Scientist: The target is a DNA-binding transcriptional regulator of the ArsR family.

Target sequence: MDDVTPDLSGHTAVRQAPRHNGAMPSRRDPTDMPERAEVAYRSISGSSRMMTLRFLLDHPKSTVAAIADATGVSPASARVSLTDLEDAGYVTADVEGQRNGRTVRYSADRGKFVDDLSLLWSWMVR

Starting minibinder: SFADYEALLASFFSPETMRFLRKVFADDPEAGREVGLAFARGVETGELKYFGRAYRIAKRRFQLFKDDPEAYAGFLMFQIDLFETYVEARRAHQ

The two are predicted to dock like this:
């Protein structure tokens, strides 16, 4: 009685590896992902960036201190996340020029982020 | 109806997302059941296609509410929560 073909191809996690794919274009192929979708993906893939963005969606005009207090990240980490999100266009500061000696307040750009997330979803589920 | 899946959805989604889903599916209980089923299949399997179905159903409903600022904010939260749930479900099925 040969009971085991242990090759496990049947229940191995390898099938979760839709990475079998040199042969066919994948919609996860970086060459066809919209740039805005890629930016949105990176913005929500980092824990500190995601927590910062979620907080600002509910609490516009928040300072770095408020973000750090609410999210539990360090102020330095929050500043890096805010810079990244500002560069991505998902966060705006209320001061455009010099920030020296000023309390800077940040707000999320809900509309741009919704639009870019919609591109990400549309690309992922094509 | 949506009510058949509410406990499951609430165990993954933020209160903001749940308010959004209740709002946009209130007058279309068949679509509400359909999104709940798609989500349940997505969690059960980790497969993107079920999360994609849930996304498309909710997006279609959201189009009827896009002038409502609360619904607009809720749709954003739904997209984030759905994505995070997909990542977790995919990871759990590796």
């Amino acid at each position: 009685m040969d009971d085991v073909t242990p090759d496990l191809s049947g229940h191995t996690a390898v099938r979760q590896a839709p990475r079998h794919n040199g042969a066919m274009p994948s919609r996860r192929d970086p060459t066809d992902m919209p740039e805005r979708a890629e930016v949105a993906y990176r913005s929500i893939s980092g824990s500190s960036r995601m927590m910062t963005l979620r907080f600002l969606l509910d609490h516009p005009k928040s300072t770095v201190a408020a973000i750090a207090d609410a999210t539990g990240v360090s102020p330095a980490s929050a500043r890096v996340s805010l810079t990244d999100l500002e560069d991505a266009g998902y966060v705006t500061a209320d001061v455009e020029g010099q920030r020296n000696g000023r309390t800077v307040r940040y707000s999320a750009d809900r509309g741009k982020f919704v639009d870019d997330l919609s591109l990400l979803w549309s690309w992922m589920v094509r | 109806s949506f009510a058949d899946y509410e406990a499951l959805l609430a165990s993954f989604f933020s209160p903001e997302t749940m308010r959004f889903l209740r709002k946009v599916f209130a007058d279309d209980p068949e679509a509400g059941r359909e999104v709940g089923l798609a989500f349940a299949r997505g969690v059960e399997t980790g497969e993107l296609k079920y999360f994609g179905r849930a996304y498309r159903i909710a997006k279609r409903r959201f189009q009827l509410f896009k002038d409502d600022p609360e619904a607009y904010a809720g749709f954003l939260m739904f997209q984030i929560d759905l994505f995070e749930t997909y990542v977790e479900a995919r990871r759990a099925h590796q």

All structures and binding outcomes here are computed predictions, not measurements.

Consider binder Tyr72 to Arg, in helix 5. Does it raise, lower or preserve binding?

Colleague: It roughly preserves predicted binding, so the starting design remains the reference. Tyrosine rests against target Arg110, Gly111 and Val114, whereas arginine only grazes Arg110 and Val114. The binder shifts and its Phe75 leaves target Val114, apparently at little net cost.

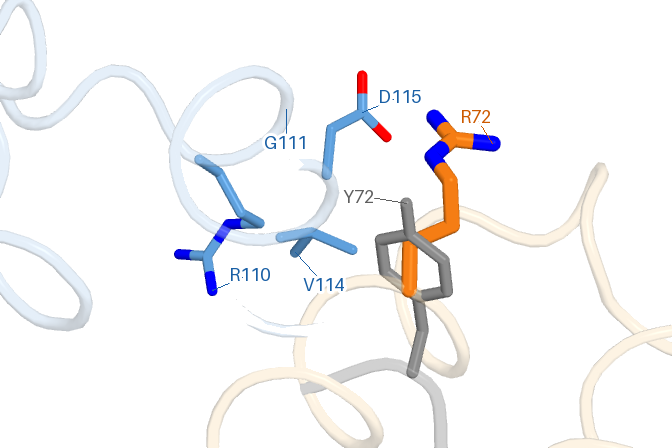
Tyr72 to Arg, with the old side chain gray, the new one orange, and target Arg110, Gly111, Val114 and Asp115 blue. The close-ups each come from a single predicted structure, whose polar contacts are dashed; the discussion ignores those that don't recur across predictions.

Scientist: Suppose we change Gln79 to Phe in the same helix. What happens?

Colleague: Binding is predicted to weaken greatly. Glutamine lies against target Leu117 and Trp121 and hydrogen-bonds to the side chain and backbone of Ser118. Phenylalanine is bulkier and cannot form those bonds, a plausible cause, although the mutant cannot be placed reliably on the target.

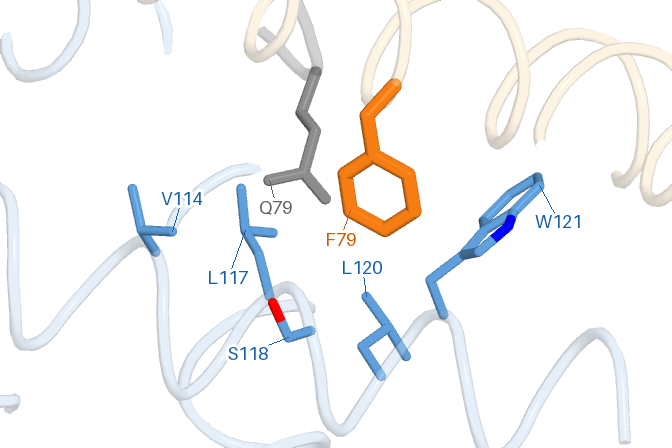
Gln79 to Phe, with target Leu117, Ser118 and Trp121.

Scientist: Claim: the Tyr72 to Thr mutant binds better than the reference. Agree or disagree?

Colleague: Agree, it is predicted to bind better and becomes the reference. Threonine gives up the ring's packing and just brushes target Val114. As the binder resettles, its Arg56 hydrogen-bonds to the target's Val125 backbone, and its Ile80 and Phe83 meet target Leu117 and Leu120, respectively. A short side chain may allow a fit that neither tyrosine nor arginine does.

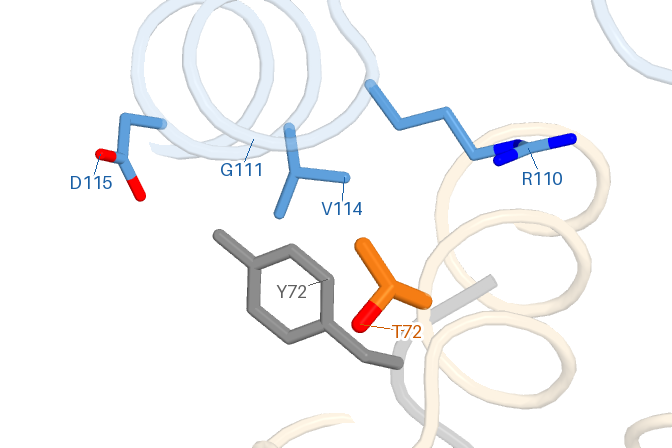
Tyr72 to Thr, with target Arg110, Gly111 and Val114.

Scientist: How does Leu8 to Tyr, in binder helix 1, fare against the reference?

Colleague: It fares worse in the prediction, so leucine stays. Neither residue keeps contact with the target, suggesting an indirect effect. The binder moves, gaining a hydrogen bond from its Tyr55 to the target's Ser118 backbone but losing the packing just gained on target Leu117 and Leu120.

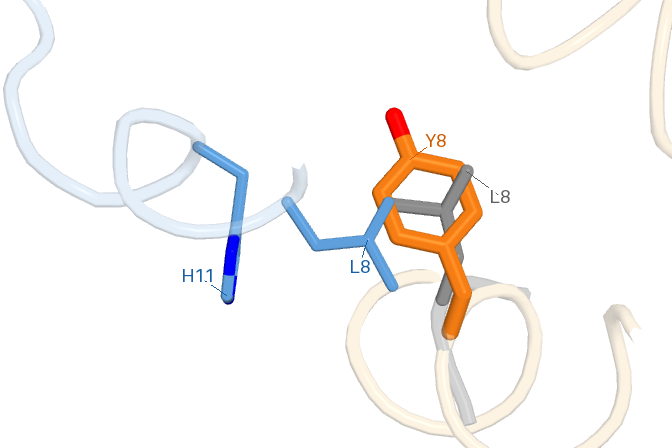
Binder Leu8 to Tyr, with the target's own Leu8 and His11 and the old binder overlaid on the new pose.

Scientist: What consequence does Glu16 to Met, in binder helix 2, have?

Colleague: Predicted binding becomes much stronger, and this mutant is the new reference. Glutamate puts a negative charge near the target's negative Asp58. Neutral, flexible methionine instead nestles against target Leu57 and Asp58. Relief of repulsion and added packing probably both help, though this substitution cannot separate them.

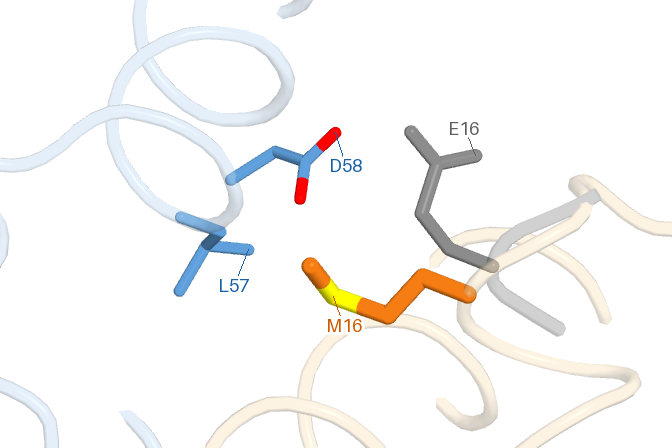
Glu16 to Met, with target Leu57 and Asp58.

Scientist: Consider Leu76 to Ala, in binder helix 5. Does binding rise, fall or hold?

Colleague: It is predicted to rise, and Ala76 joins Thr72 and Met16 in the reference. Leucine touches target Leu57, Arg110, Phe113, Val114 and Leu117, while alanine keeps only Leu57. Lost contacts do not explain a gain. Perhaps leucine crowds the interface, or alanine's strong preference for helices helps.

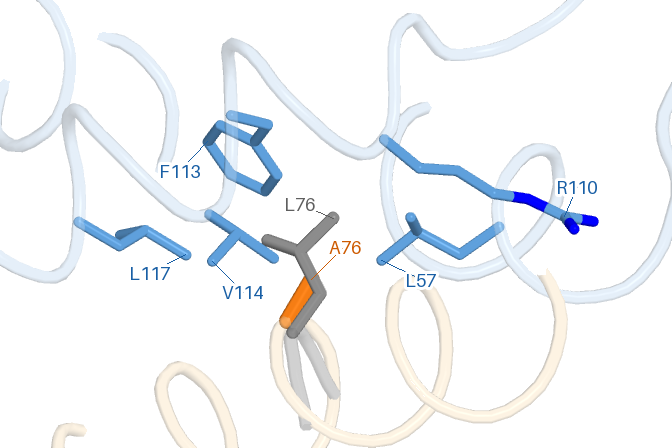
Leu76 to Ala, with target Leu57, Arg110, Phe113, Val114 and Leu117.

Scientist: Suppose Tyr55 to Thr is introduced in binder helix 4. What happens to binding?

Colleague: Little change is expected, and the reference stands. Threonine retains tyrosine's contact with target Trp121 but loses the hydrogen bond to the Ser118 backbone. New packing of binder Ala76 and Ile80 against target Phe113 and Arg54, respectively, may compensate.

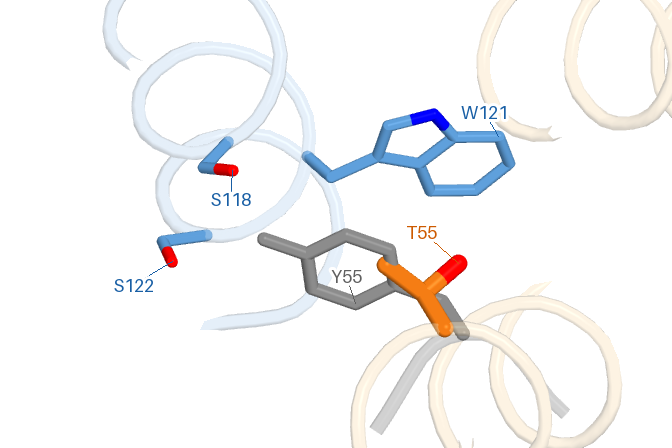
Tyr55 to Thr, with target Ser118, Trp121 and Ser122.

Scientist: Claim: Arg19 to Ala, in binder helix 2, beats the reference. Do you agree?

Colleague: No, the two are predicted to be about equal, so arginine stays. Its salt bridge to target Asp58 disappears, alanine makes no lasting contact, and the binder shifts. The bridge seems dispensable, perhaps because water competes for both charges.

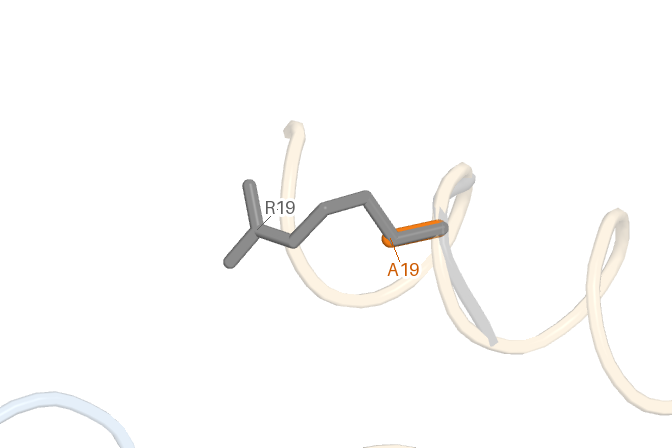
Arg19 to Ala, with the old binder overlaid on the new pose and no target residue near enough to draw.

Scientist: Briefly, how does Lys59 to Thr, in binder helix 4, compare?

Colleague: It fares about equally in the model and is not kept. Lysine only skims target Ser122, and the shorter threonine has no regular partner, so there is probably little to lose.

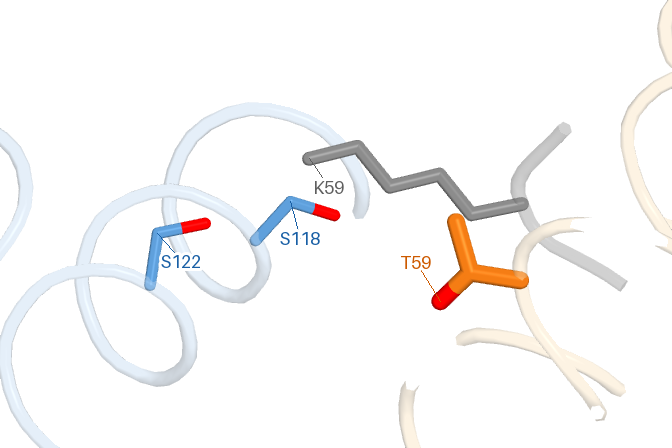
Lys59 to Thr, with target Ser118 and Ser122.

Scientist: What does Glu84 to Tyr, in binder helix 5, do to binding?

Colleague: Computed binding is essentially unchanged, and glutamate stays. Both residues touch target Met50. Tyrosine trades the salt bridge with target Arg54 for packing against Val4 and Ile44 and a hydrogen bond to the Ile44 backbone. Binder Ala73 also reaches target Leu57, and binder Ala76 reaches target Phe113. The gains and the loss may cancel.

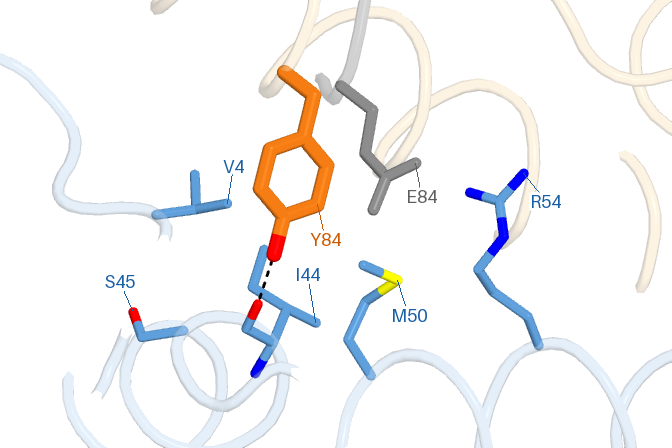
Glu84 to Tyr, with target Val4, Ile44, Met50 and Arg54.

Scientist: Consider Leu48 to Met, in binder helix 4. Does it raise, lower or preserve binding?

Colleague: It preserves predicted binding, leaving the reference as it is. The binder adjusts and its Ala76 meets target Phe113, but either side chain at position 48 leans on target Met124 and Val125. This hydrophobic patch seems to accept both shapes.

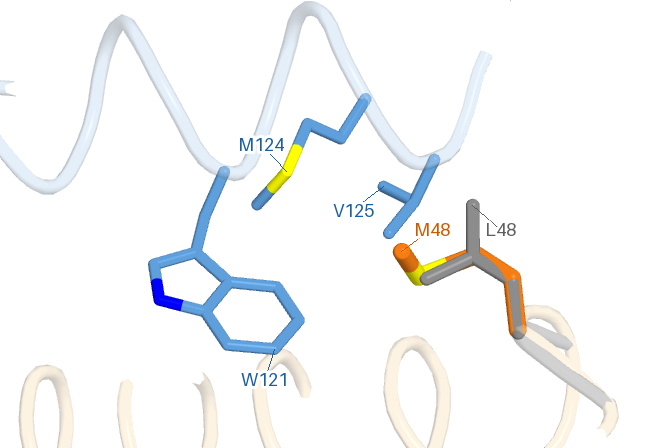
Leu48 to Met, with target Trp121, Met124 and Val125 and the old binder overlaid on the new pose.

Scientist: Suppose we change Val87 to Met, in binder helix 5. What follows?

Colleague: Hardly any change is predicted, so valine stays. It has no stable target contact, while the longer methionine reaches target Ala23 and Pro25. The binder repositions, adding hydrogen bonds to the target backbone at Val114 and Arg19 and packing against target Arg54. Why these contacts bring no gain is unclear.

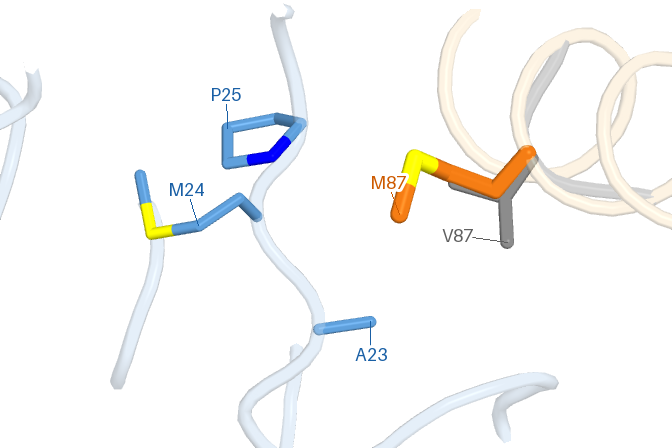
Val87 to Met, with target Ala23, Met24 and Pro25 and the old binder superimposed.

Scientist: Claim: Glu88 to Gly, also in binder helix 5, improves on the reference. Agree or disagree?

Colleague: Disagree; modelled binding is about equal, and the reference holds. Neither residue engages the target consistently, though binder Ile80 gains contact with target Arg54. Glycine can destabilize helices, but no net penalty appears here.

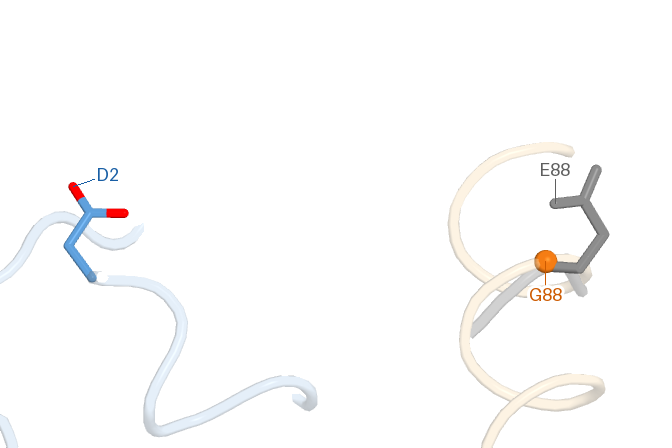
Glu88 to Gly, with target Asp2.

Scientist: How does Arg90 to Trp, farther along that helix, fare?

Colleague: About equally, by prediction, and it is not carried forward. Arginine lightly touches Thr5 and Pro6 in a target loop. The binder shifts and tryptophan finds no lasting partner, so its large ring apparently goes unused.

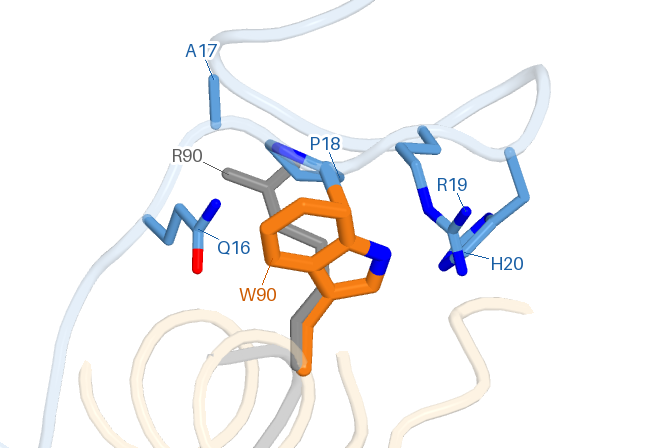
Arg90 to Trp, with target Gln16 through His20 and the old binder superimposed.

Scientist: What consequence does binder Glu88 to Ile have?

Colleague: Essentially none for predicted binding, so glutamate remains. Isoleucine, like glutamate and glycine, makes no persistent target contact, which may be why such different residues are interchangeable here.

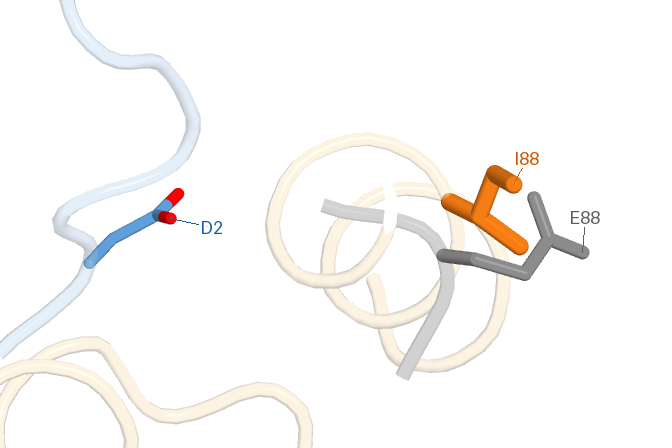
Glu88 to Ile, with target Asp2.

Scientist: Consider binder Glu84 to Asp. Does binding rise, fall or hold?

Colleague: It is expected to hold, and the reference is unchanged. The shorter acid keeps the salt bridge to target Arg54 but loses contact with Met50. Binder Ala76 meets target Phe113, while target Asp3 gains a hydrogen bond from binder Tyr86 and a salt bridge with binder Arg90, possibly offsetting that loss.

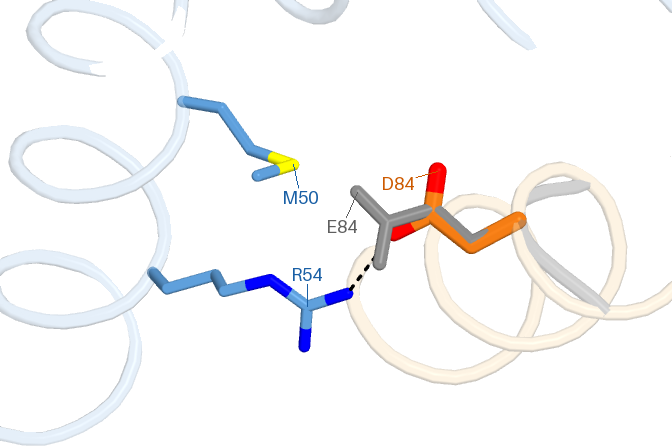
Glu84 to Asp, with target Met50 and Arg54 and the old binder superimposed.

Scientist: Suppose Val87 to Leu is introduced into the binder. What happens?

Colleague: Predicted binding changes little, and valine stays again. Leucine reaches target His20, where valine has no regular partner. As with methionine, extra reach from this position seems to add little.

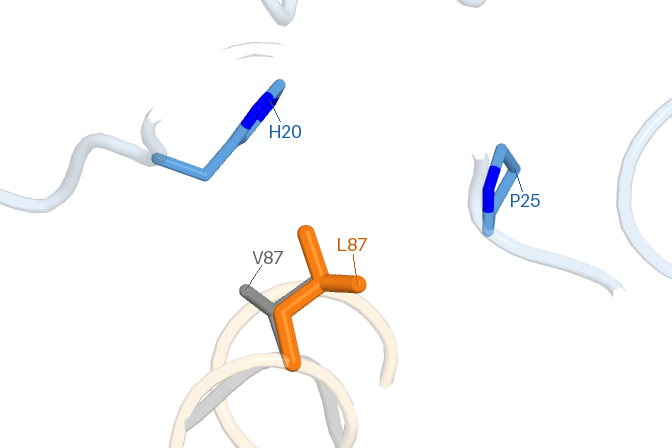
Val87 to Leu, with target His20 and Pro25 and the old binder superimposed.

Scientist: Claim: Tyr86 to Glu, in binder helix 5, makes a better binder. Do you agree?

Colleague: No, it is predicted to be about equal and is not kept. Tyrosine has no consistent target contact, and glutamate merely grazes target Arg27, without a salt bridge despite their opposite charges. The binder shifts and its Ala76 meets target Phe113, with no evident benefit.

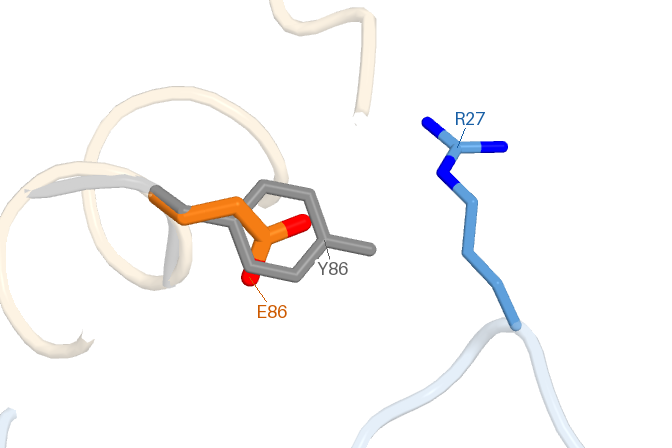
Tyr86 to Glu, with target Arg27 and the old binder superimposed.

Scientist: Which design ranks best overall?

Colleague: The one combining Tyr72 to Thr, Glu16 to Met and Leu76 to Ala. It is predicted to bind far better than the start, with a confidently modelled interface.

Its sequence: SFADYEALLASFFSPMTMRFLRKVFADDPEAGREVGLAFARGVETGELKYFGRAYRIAKRRFQLFKDDPEATAGFAMFQIDLFETYVEARRAHQ

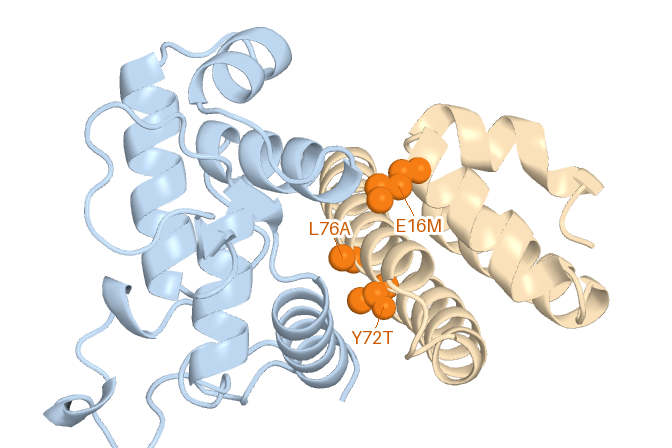
The whole final complex, with the target pale blue, the binder pale orange, and binder Met16, Thr72 and Ala76 as orange spheres.

Scientist: What does this target want from a binder?

Colleague: The predictions favor a largely hydrophobic face built on binder helix 5, supported by helices 4 and 2. Binder Phe51, Tyr55, Gln79, Leu82 and Phe83 gather around target Trp121, with Phe83 also reaching target Tyr41, Ile44 and Met124. Binder Ile80 covers target Met50 and Phe113, and leucine or methionine at binder position 48 suits target Met124 and Val125. Binder Asp81 and Glu84 pair with target Arg54, though position 84 also accepts aspartate or tyrosine. Binder positions 51 and 80 through 83 are never varied, so their roles rest on modelled contacts alone.

Within the binder, the predictions favor hydrogen-bonding glutamine at 79, uncharged methionine at 16, and small side chains at 72 and 76. They argue against an acid at 16 facing target Asp58, phenylalanine at 79, and tyrosine at 8, even though that position lacks a lasting target contact. The substitutions at binder positions 86, 87, 88 and 90 bring no predicted gain, even when they add contacts.